Mutations in a minibinder against an Emticicia PqqD family protein

The target is a PqqD family protein, or possibly one domain of it, from an unclassified Emticicia: MKTYQLDSTNIAQEVFGNEAILINIPLGKYYSIRGTTGIRVLELLQKPANTETVLATIQNEFQSDKISARVEIEYLLSQLENENIITETSLTDPVISEESPIKLPYEKVELEIFDDMQELILLDPIHDVESFRGWPQKK

The starting design is a 78-residue minibinder: QKLPDGYLAEIEFPDPENGKVYYYALRYDEDDNKIDIYLLDEDDNVLYSYSVDGDPSERRIRRYEAILLALVKQQQQR

Predicted starting complex, target first:
């Protein structure tokens, strides 16, 4: 069983309202995940997590149908791996949340994939302005 | 919805080394039906521009704001 973690070096992200935007900087693509369930999966992937840990956590926290939720979440993880958003890690996994006494509504989990901003994402936006190129980078 | 100079949105892009603030700005070009994305300096000089065809729906603008904000944060990431 593979353990995954989001590649925070190459993947930028922003969550706003009920939507998360991911940006794969090397590929020049961005992605949308809408809904509380999908956003929670992304939160779990900030740290090493395997498929069963993600599924168990979602089942503990959401009103999920076990069969259909497994299909959707496995497909999402496959898409995220194919897009290099998550990568396999040897680090030990994870914290499984306790079963919630009040579960949230399950929302369909799907990934939208976009490439209509590829040039902007791939370019250094001010590579011809040397003062801008001097912005600090984190280690 | 009203922003300085008719922009749909602005994202601050501070340069901690020189103390200057740059901006991403979004503008709808109605004549060509495209959304322009500018990188501006503090004096509103356009340093870079990019365009995407299509209407400026609220969802689309919010997505572009999120993309630009995420890119700014990534460059400043520790």
């Amino acid at each position: 069983m593979k353990t995954y973690q989001l590649d925070s070096t190459n993947i930028a992200q922003e969550v706003f309202g009920n939507e998360a935007i991911l940006i794969n900087i090397p590929l020049g693509k961005y992605y949308s995940i809408r809904g509380t369930t999908g956003i929670r999966v992304l939160e779990l992937l900030q740290k090493p997590a395997n498929t069963e840990t993600v599924l168990a956590t979602i089942q503990n926290e959401f009103q999920s149908d076990k069969i259909s939720a497994r299909v959707e979440i496995e497909y999402l993880l496959s898409q995220l791996e194919n897009e290099n958003i998550i990568t396999e890690t040897s680090l030990t996994d994870p914290v499984i949340s306790e079963e919630s006494p009040i579960k949230l509504p399950y929302e369909k989990v799907e990934l939208e994939i976009f490439d209509d901003m590829q040039e902007l994402i791939l370019l250094d936006p001010i590579h011809d302005v040397e003062s801008f190129r001097g912005w600090p980078q984190k280690k | 919805q009203k922003l300085p100079d008719g922009y749909l949105a602005e994202i601050e892009f501070p340069d901690p080394e020189n103390g200057k603030v740059y901006y991403y700005a979004l503008r709808y070009d109605e004549d060509d039906n495209k959304i322009d994305i500018y990188l501006l300096d503090e004096d509103d000089n356009v340093l870079y521009s990019y365009s995407v065809d299509g209407d400026p729906s609220e969802r689309r603008i919010r997505r572009y704001e999120a993309i630009l904000l995420a890119l700014v944060k990534q460059q400043q990431q520790r």

The binder's helix lies across target strands bearing A12, E14, F16, I21, I23 and Y30, with binder R63 forming salt bridges to target E19 and E112. The binder's sheet meets target M117, L120, L123 and P125. All structures and binding effects come from computer modelling, and none is measured. Each mutant is compared with the baseline, the best design so far.

1. R60H+Q75N+Q77N leaves predicted binding about the same. Binder positions 60 and 77 make no lasting target contact with either side chain, and N75, like Q75, only grazes the target loop at P125. The starting design remains the baseline.

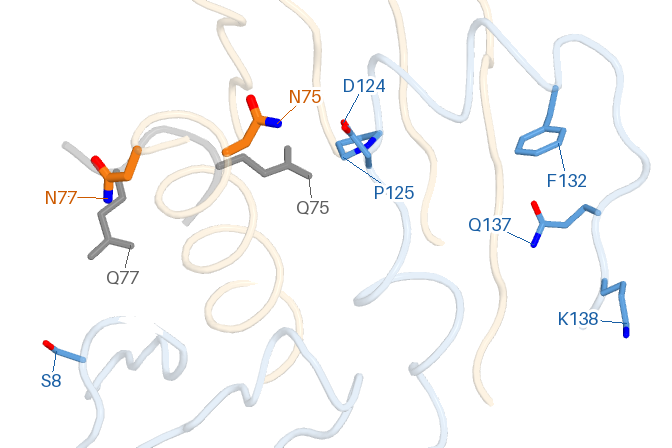
Q75N and Q77N with target D124, P125 and F132, showing old side chains in gray, new ones in orange and target residues in blue. Only one of the repeated predictions is pictured each time, with dashes for its possible hydrogen bonds; the description keeps to bonds found in a majority of the models.

2. Y64W+A70P+Q76R is predicted to bind far more weakly. Binder W64 keeps target M117 and adds a hydrogen bond to target Y30, while R76 reaches target H127. However, P70 trades target Q13 for E14 and I23, and binder R63 loses its salt bridges. Proline cannot donate a backbone hydrogen bond and may distort the helix.

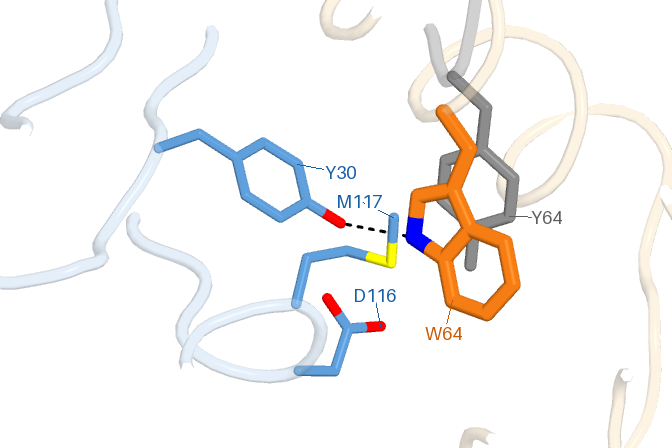
Y64W with target Y30, D116 and M117.

3. R59Q+I67E+L69G underperforms badly in silico. Binder E67 still sits against target I23, Y30 and M117, putting a carboxylate on the largely nonpolar patch that isoleucine covered, which is probably costly. G69 gives up target E14, and Q59 retains only a faint contact with target R34.

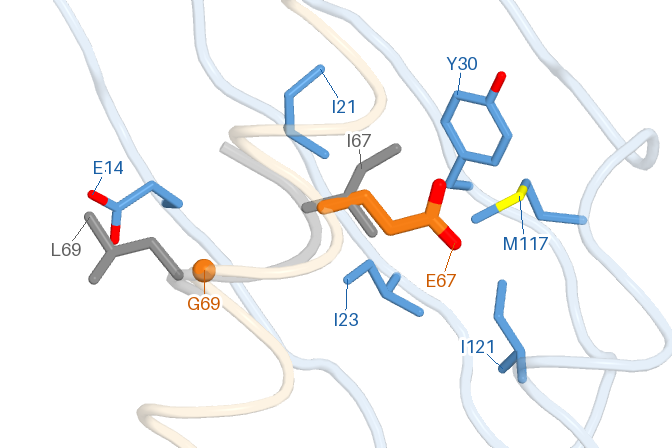
I67E and L69G with target E14, I23, Y30 and M117.

4. A70T+R78F is expected neither to help nor to hurt. Binder T70 extends alanine's contact with target Q13 to A12, E14 and I23, and F78 brushes target H127. The binder shifts and its R63 loses its salt bridges, so gains and losses may cancel.

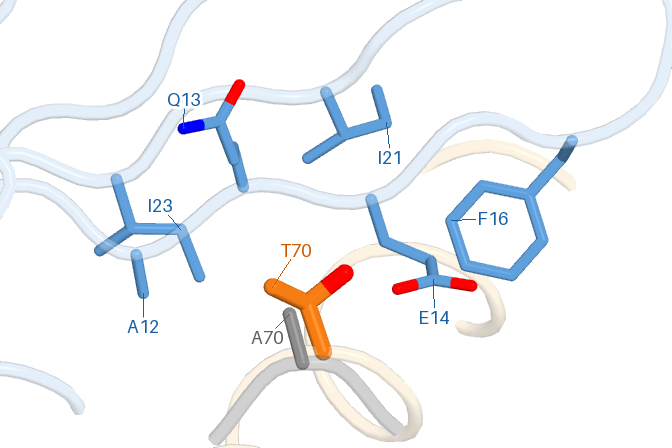
A70T with target A12, Q13, E14 and I23.

5. With P14L+R59K+L71F, predicted binding is essentially unchanged. Binder F71 rests on target L120 and I121, where leucine made only light contact. K59 keeps a positive charge near target R34, and position 14 stays out of the interface. The pose shifts, taking binder A66 off target E14 and perhaps offsetting the added packing.

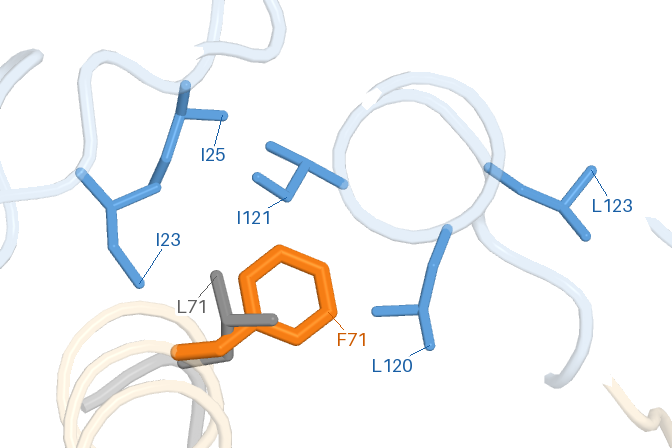
L71F with target I23, L120 and I121.

6. R60L+L68Q is much less likely to bind, by the model, which cannot place it reliably. Binder R60 had no stable contact, and L68 lay at the edge of target L120. A polar glutamine may suit that nonpolar spot poorly, but such light contacts do not explain so large a loss.

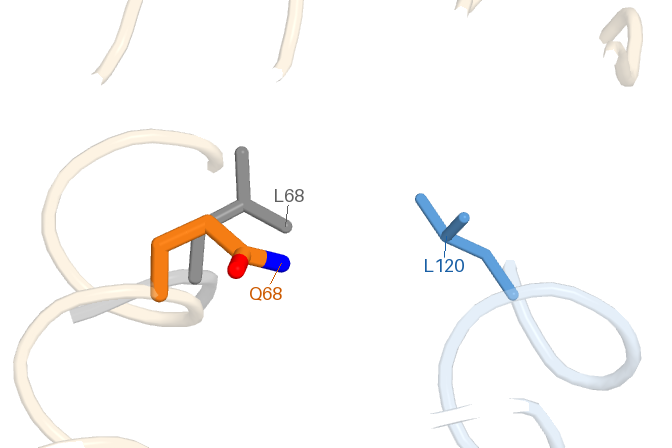
L68Q with target L120.

7. N18S+I37E+R59Y is expected to hurt greatly, and its position on the target becomes uncertain. Binder I37 lay against target L120, a poor neighbour for a charged glutamate. R59 had contacted target R34 and N18 was free, so the effect cannot be assigned to one mutation.

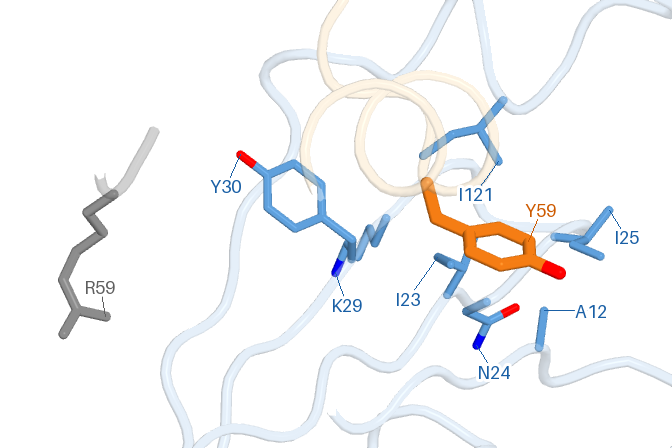
R59Y, superimposed on the baseline pose, with target I23, I25 and Y30.

8. Predicted binding is far weaker for I37D+L47F, again without a dependable pose. Binder L47 had no lasting contact. As in mutant 7, an acid replaces the isoleucine facing target L120, which suggests that binder position 37 needs a hydrophobic side chain.

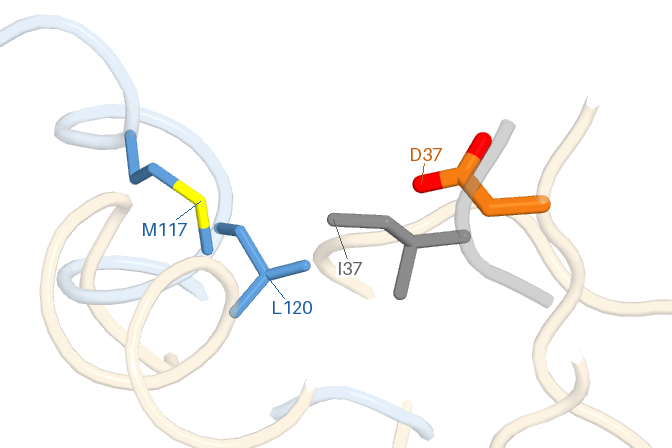
I37D, superimposed on the baseline pose, with target M117 and L120.

9. Q76M+R78L performs on a par with the baseline in silico. Neither binder position holds a target contact before or after, so the added hydrophobic surface appears to go unused.

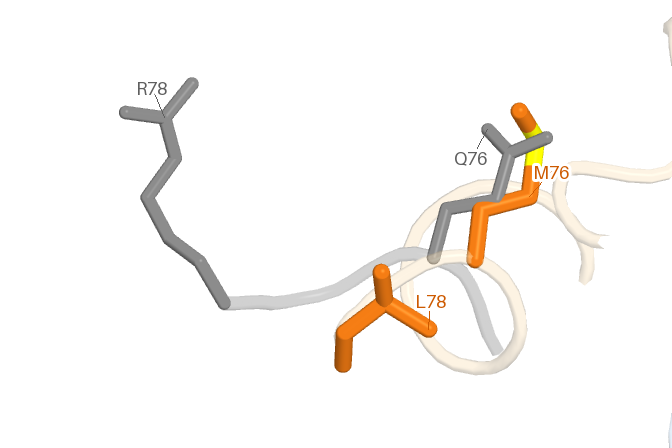
R78L and Q76M, with the old binder superimposed on the new pose and no target residue near enough to draw.

10. I37E+L69V+A70K is predicted to bind much more weakly, and no trustworthy complex emerges. The binder again has an acid in place of the isoleucine that met target L120. A long lysine also replaces the alanine beside target Q13, and valine, a poorer helix former, replaces the leucine on target E14. Any of these could contribute.

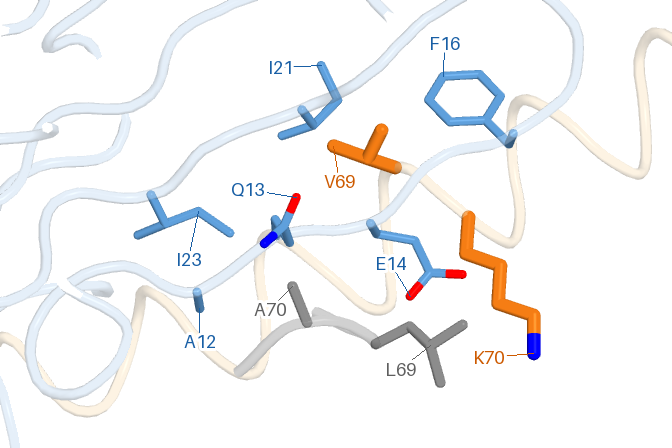
A70K and L69V, superimposed on the baseline pose, with target Q13, E14 and I23.

11. L39H+A70R underperforms in silico. Binder H39 keeps little of leucine's contact with target P125, and R70 lies on target I23 instead of Q13. The binder moves, losing its R63 salt bridges and the contact between its L69 and target E14. Arginine may be too long for a position that tolerates threonine.

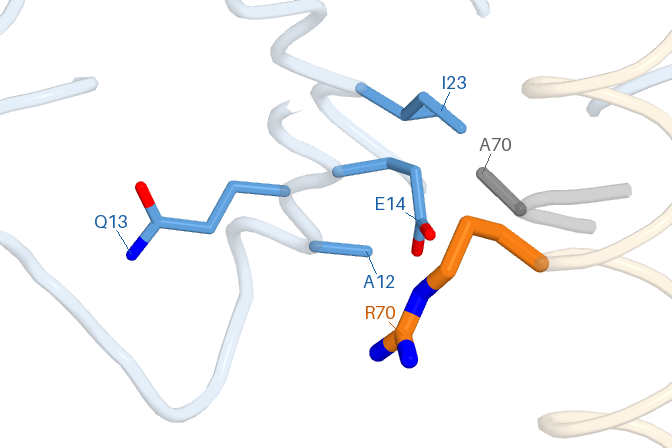
A70R with target Q13, E14 and I23.

12. N18H+V52R+R63N is about as likely to bind as the baseline, by the model. Binder N63 keeps target I21 but loses the salt bridges to target E19 and E112 and the hydrogen bond to target S32. New hydrogen bonds, from binder H18 to target E130 and binder R52 to the target D116 backbone, may compensate. The salt bridges thus appear replaceable.

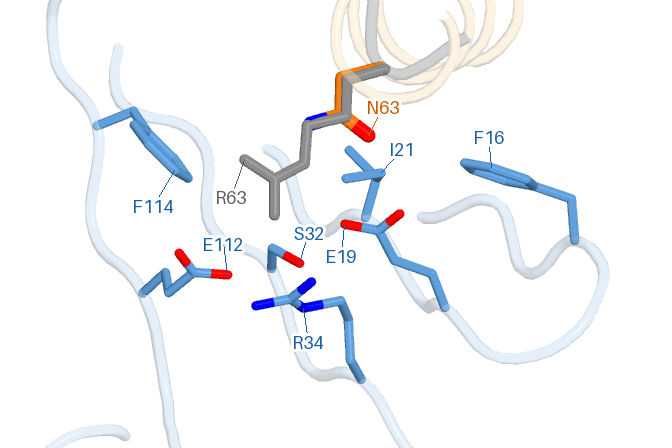
R63N with target E19, I21, S32 and E112.

13. Y24H+A66F is expected to hurt substantially. Binder A66 nestled among target E14, F16 and I21, whereas F66 reaches only F16. H24 loses tyrosine's slight contact with target P125. The pose shifts and binder Y48 leaves target L120 and L123, suggesting that the ring at 66 is too bulky to let the helix seat.

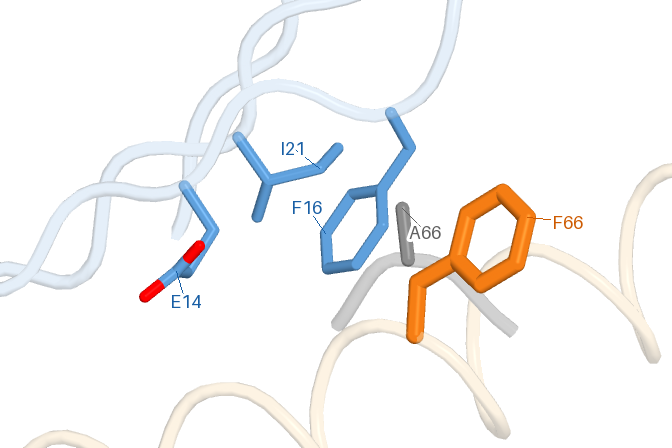
A66F with target E14, F16 and I21.

14. For R59Q+Y64W+R78K, predicted binding is weaker. Binder K78 gains a salt bridge to target D124 and a hydrogen bond to target H127, and W64 keeps target M117. Q59 sheds the like-charge pairing with target R34, but also most of its contact there. The contacts do not clearly explain the decline.

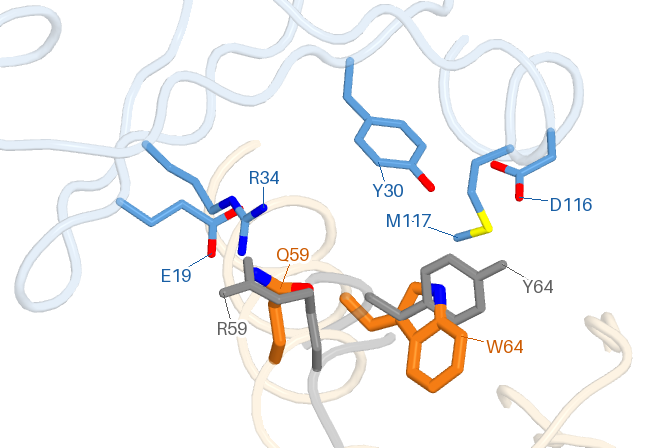
R59Q and Y64W with target E19, R34 and M117.

15. F13W+Y22I+Y64H falls far below the baseline in silico. Binder I22 loses tyrosine's contact with target W135, H64 stays on target M117, and position 13 remains free. The binder shifts, its Y48 leaving target L120 and its Y50 losing a hydrogen bond to the target D116 backbone. Reshaping the sheet may have disturbed its fit.

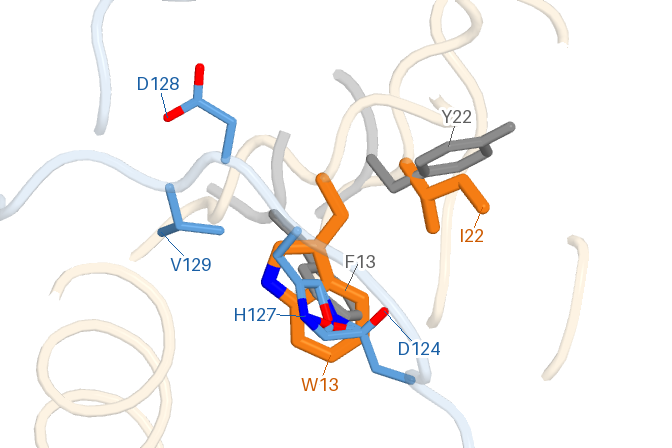
F13W and Y22I, with the old binder superimposed on the new pose, near target D124, H127 and V129.

16. E17G+Y24R+A66G is far less likely to bind, by the model, and has no settled placement. Glycine removes the methyl group with which binder A66 met target E14, F16 and I21, and may loosen the helix. R24 brings charge to a position that skimmed target P125, while E17 had no lasting contact.

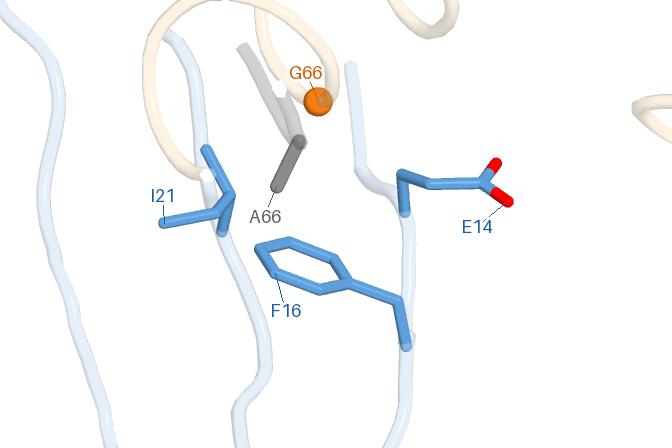
A66G with target E14, F16 and I21.

17. L47Y+V52L+Q74F is predicted to bind more tightly. Binder F74 gives up glutamine's hydrogen bond to the target T9 backbone but spreads over target T9, N10, I11, A12 and I25. L52 settles against target D116 and M117, which valine scarcely reached, and the previously free position 47 now skims target W135 and Q137. Broader packing probably accounts for the gain, although no mutation is tested alone. This mutant becomes the baseline.

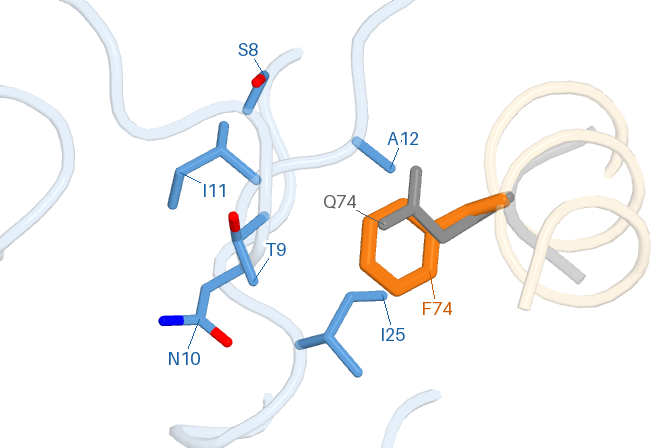
Q74F with target T9, N10, I11, A12 and I25.

18. I37T+L52W+Q75F is predicted to bind far more weakly than the new baseline. Binder T37 loses target L120, in keeping with a need for a larger hydrophobic residue there. W52 keeps target M117 but not D116, and binder Y50 loses its hydrogen bond to that residue. F75 meets target P125 but forfeits the hydrogen bond that Q75 makes to the target L123 backbone in this baseline.

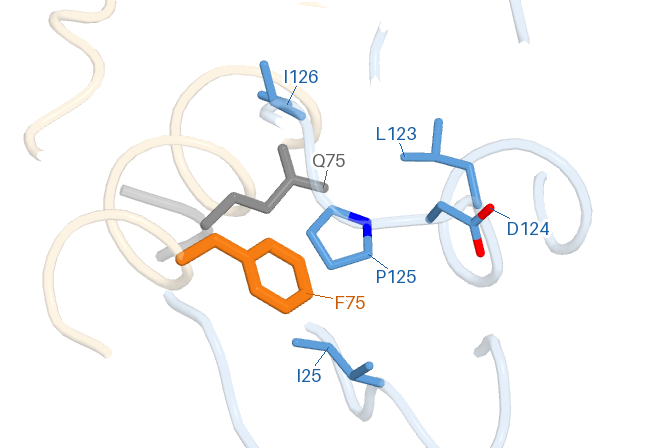
Q75F with target I25, L123 and P125.

19. L69T+Q75Y outperforms the baseline in silico. Binder T69 keeps leucine's contact with target E14. Y75 replaces the hydrogen bond to the target L123 backbone with one to the I121 backbone, and lies against target I25, L123, D124, P125 and I126. Tyrosine offers both a ring and a hydroxyl and is the likelier source of the gain, though it is not isolated. Both mutations are carried forward.

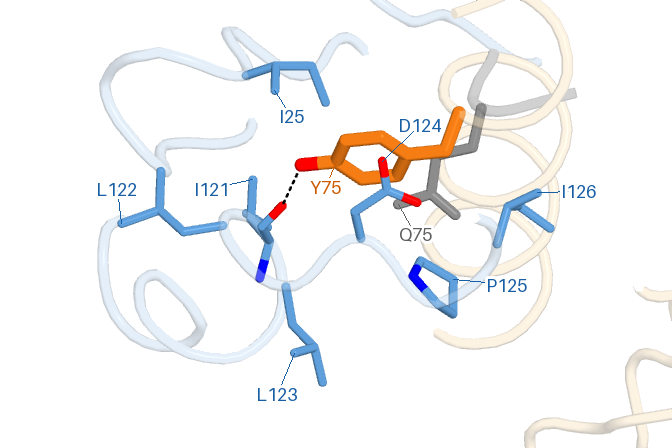
Q75Y with target I25, I121, L123, P125 and I126.

The best design is mutant 19, carrying L47Y+V52L+L69T+Q74F+Q75Y. It is predicted to bind far more tightly than the starting design, with a confidently modelled interface.

Final sequence: QKLPDGYLAEIEFPDPENGKVYYYALRYDEDDNKIDIYLLDEDDNVYYSYSLDGDPSERRIRRYEAILTALVKFYQQR

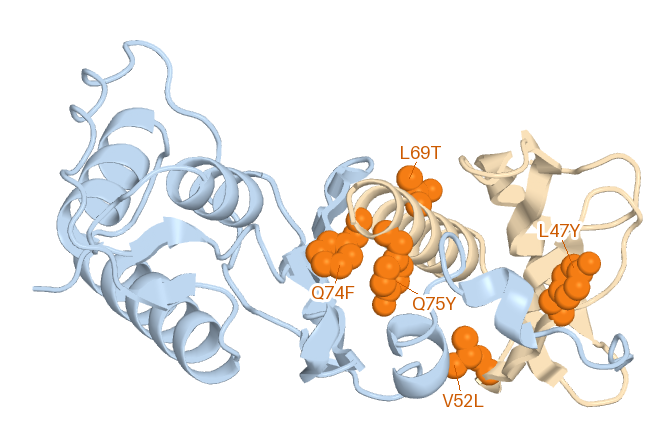
The final complex, with the target in pale blue, the binder in pale orange and side chains that differ from the start as orange spheres.

The predictions favor a binder that covers this target's nonpolar patches with both helix and sheet. On the helix, they favor aromatic residues near the end: F74 over target T9 to A12 and I25, and Y75 against target L123 to I126 with a backbone hydrogen bond. Closer to the middle, they favor alanine at binder position 66, alanine or threonine at 70, and hydrophobic residues at 67, 68 and 71 facing target I23, M117, L120 and I121. Binder Y64 and a basic residue at 59 are best retained, while the R63 salt bridges seem exchangeable for other polar contacts.

On the sheet, they favor binder I37, Y48 and Y50 around target L120, L39 on target P125, Y47 by target V129 and F132, and L52 on target D116 and M117. They disfavor acids at binder positions 37 and 67, threonine at 37, glycine or a large ring at 66, and proline or long basic residues at 70. Since every mutant combines mutations, these preferences are inferences.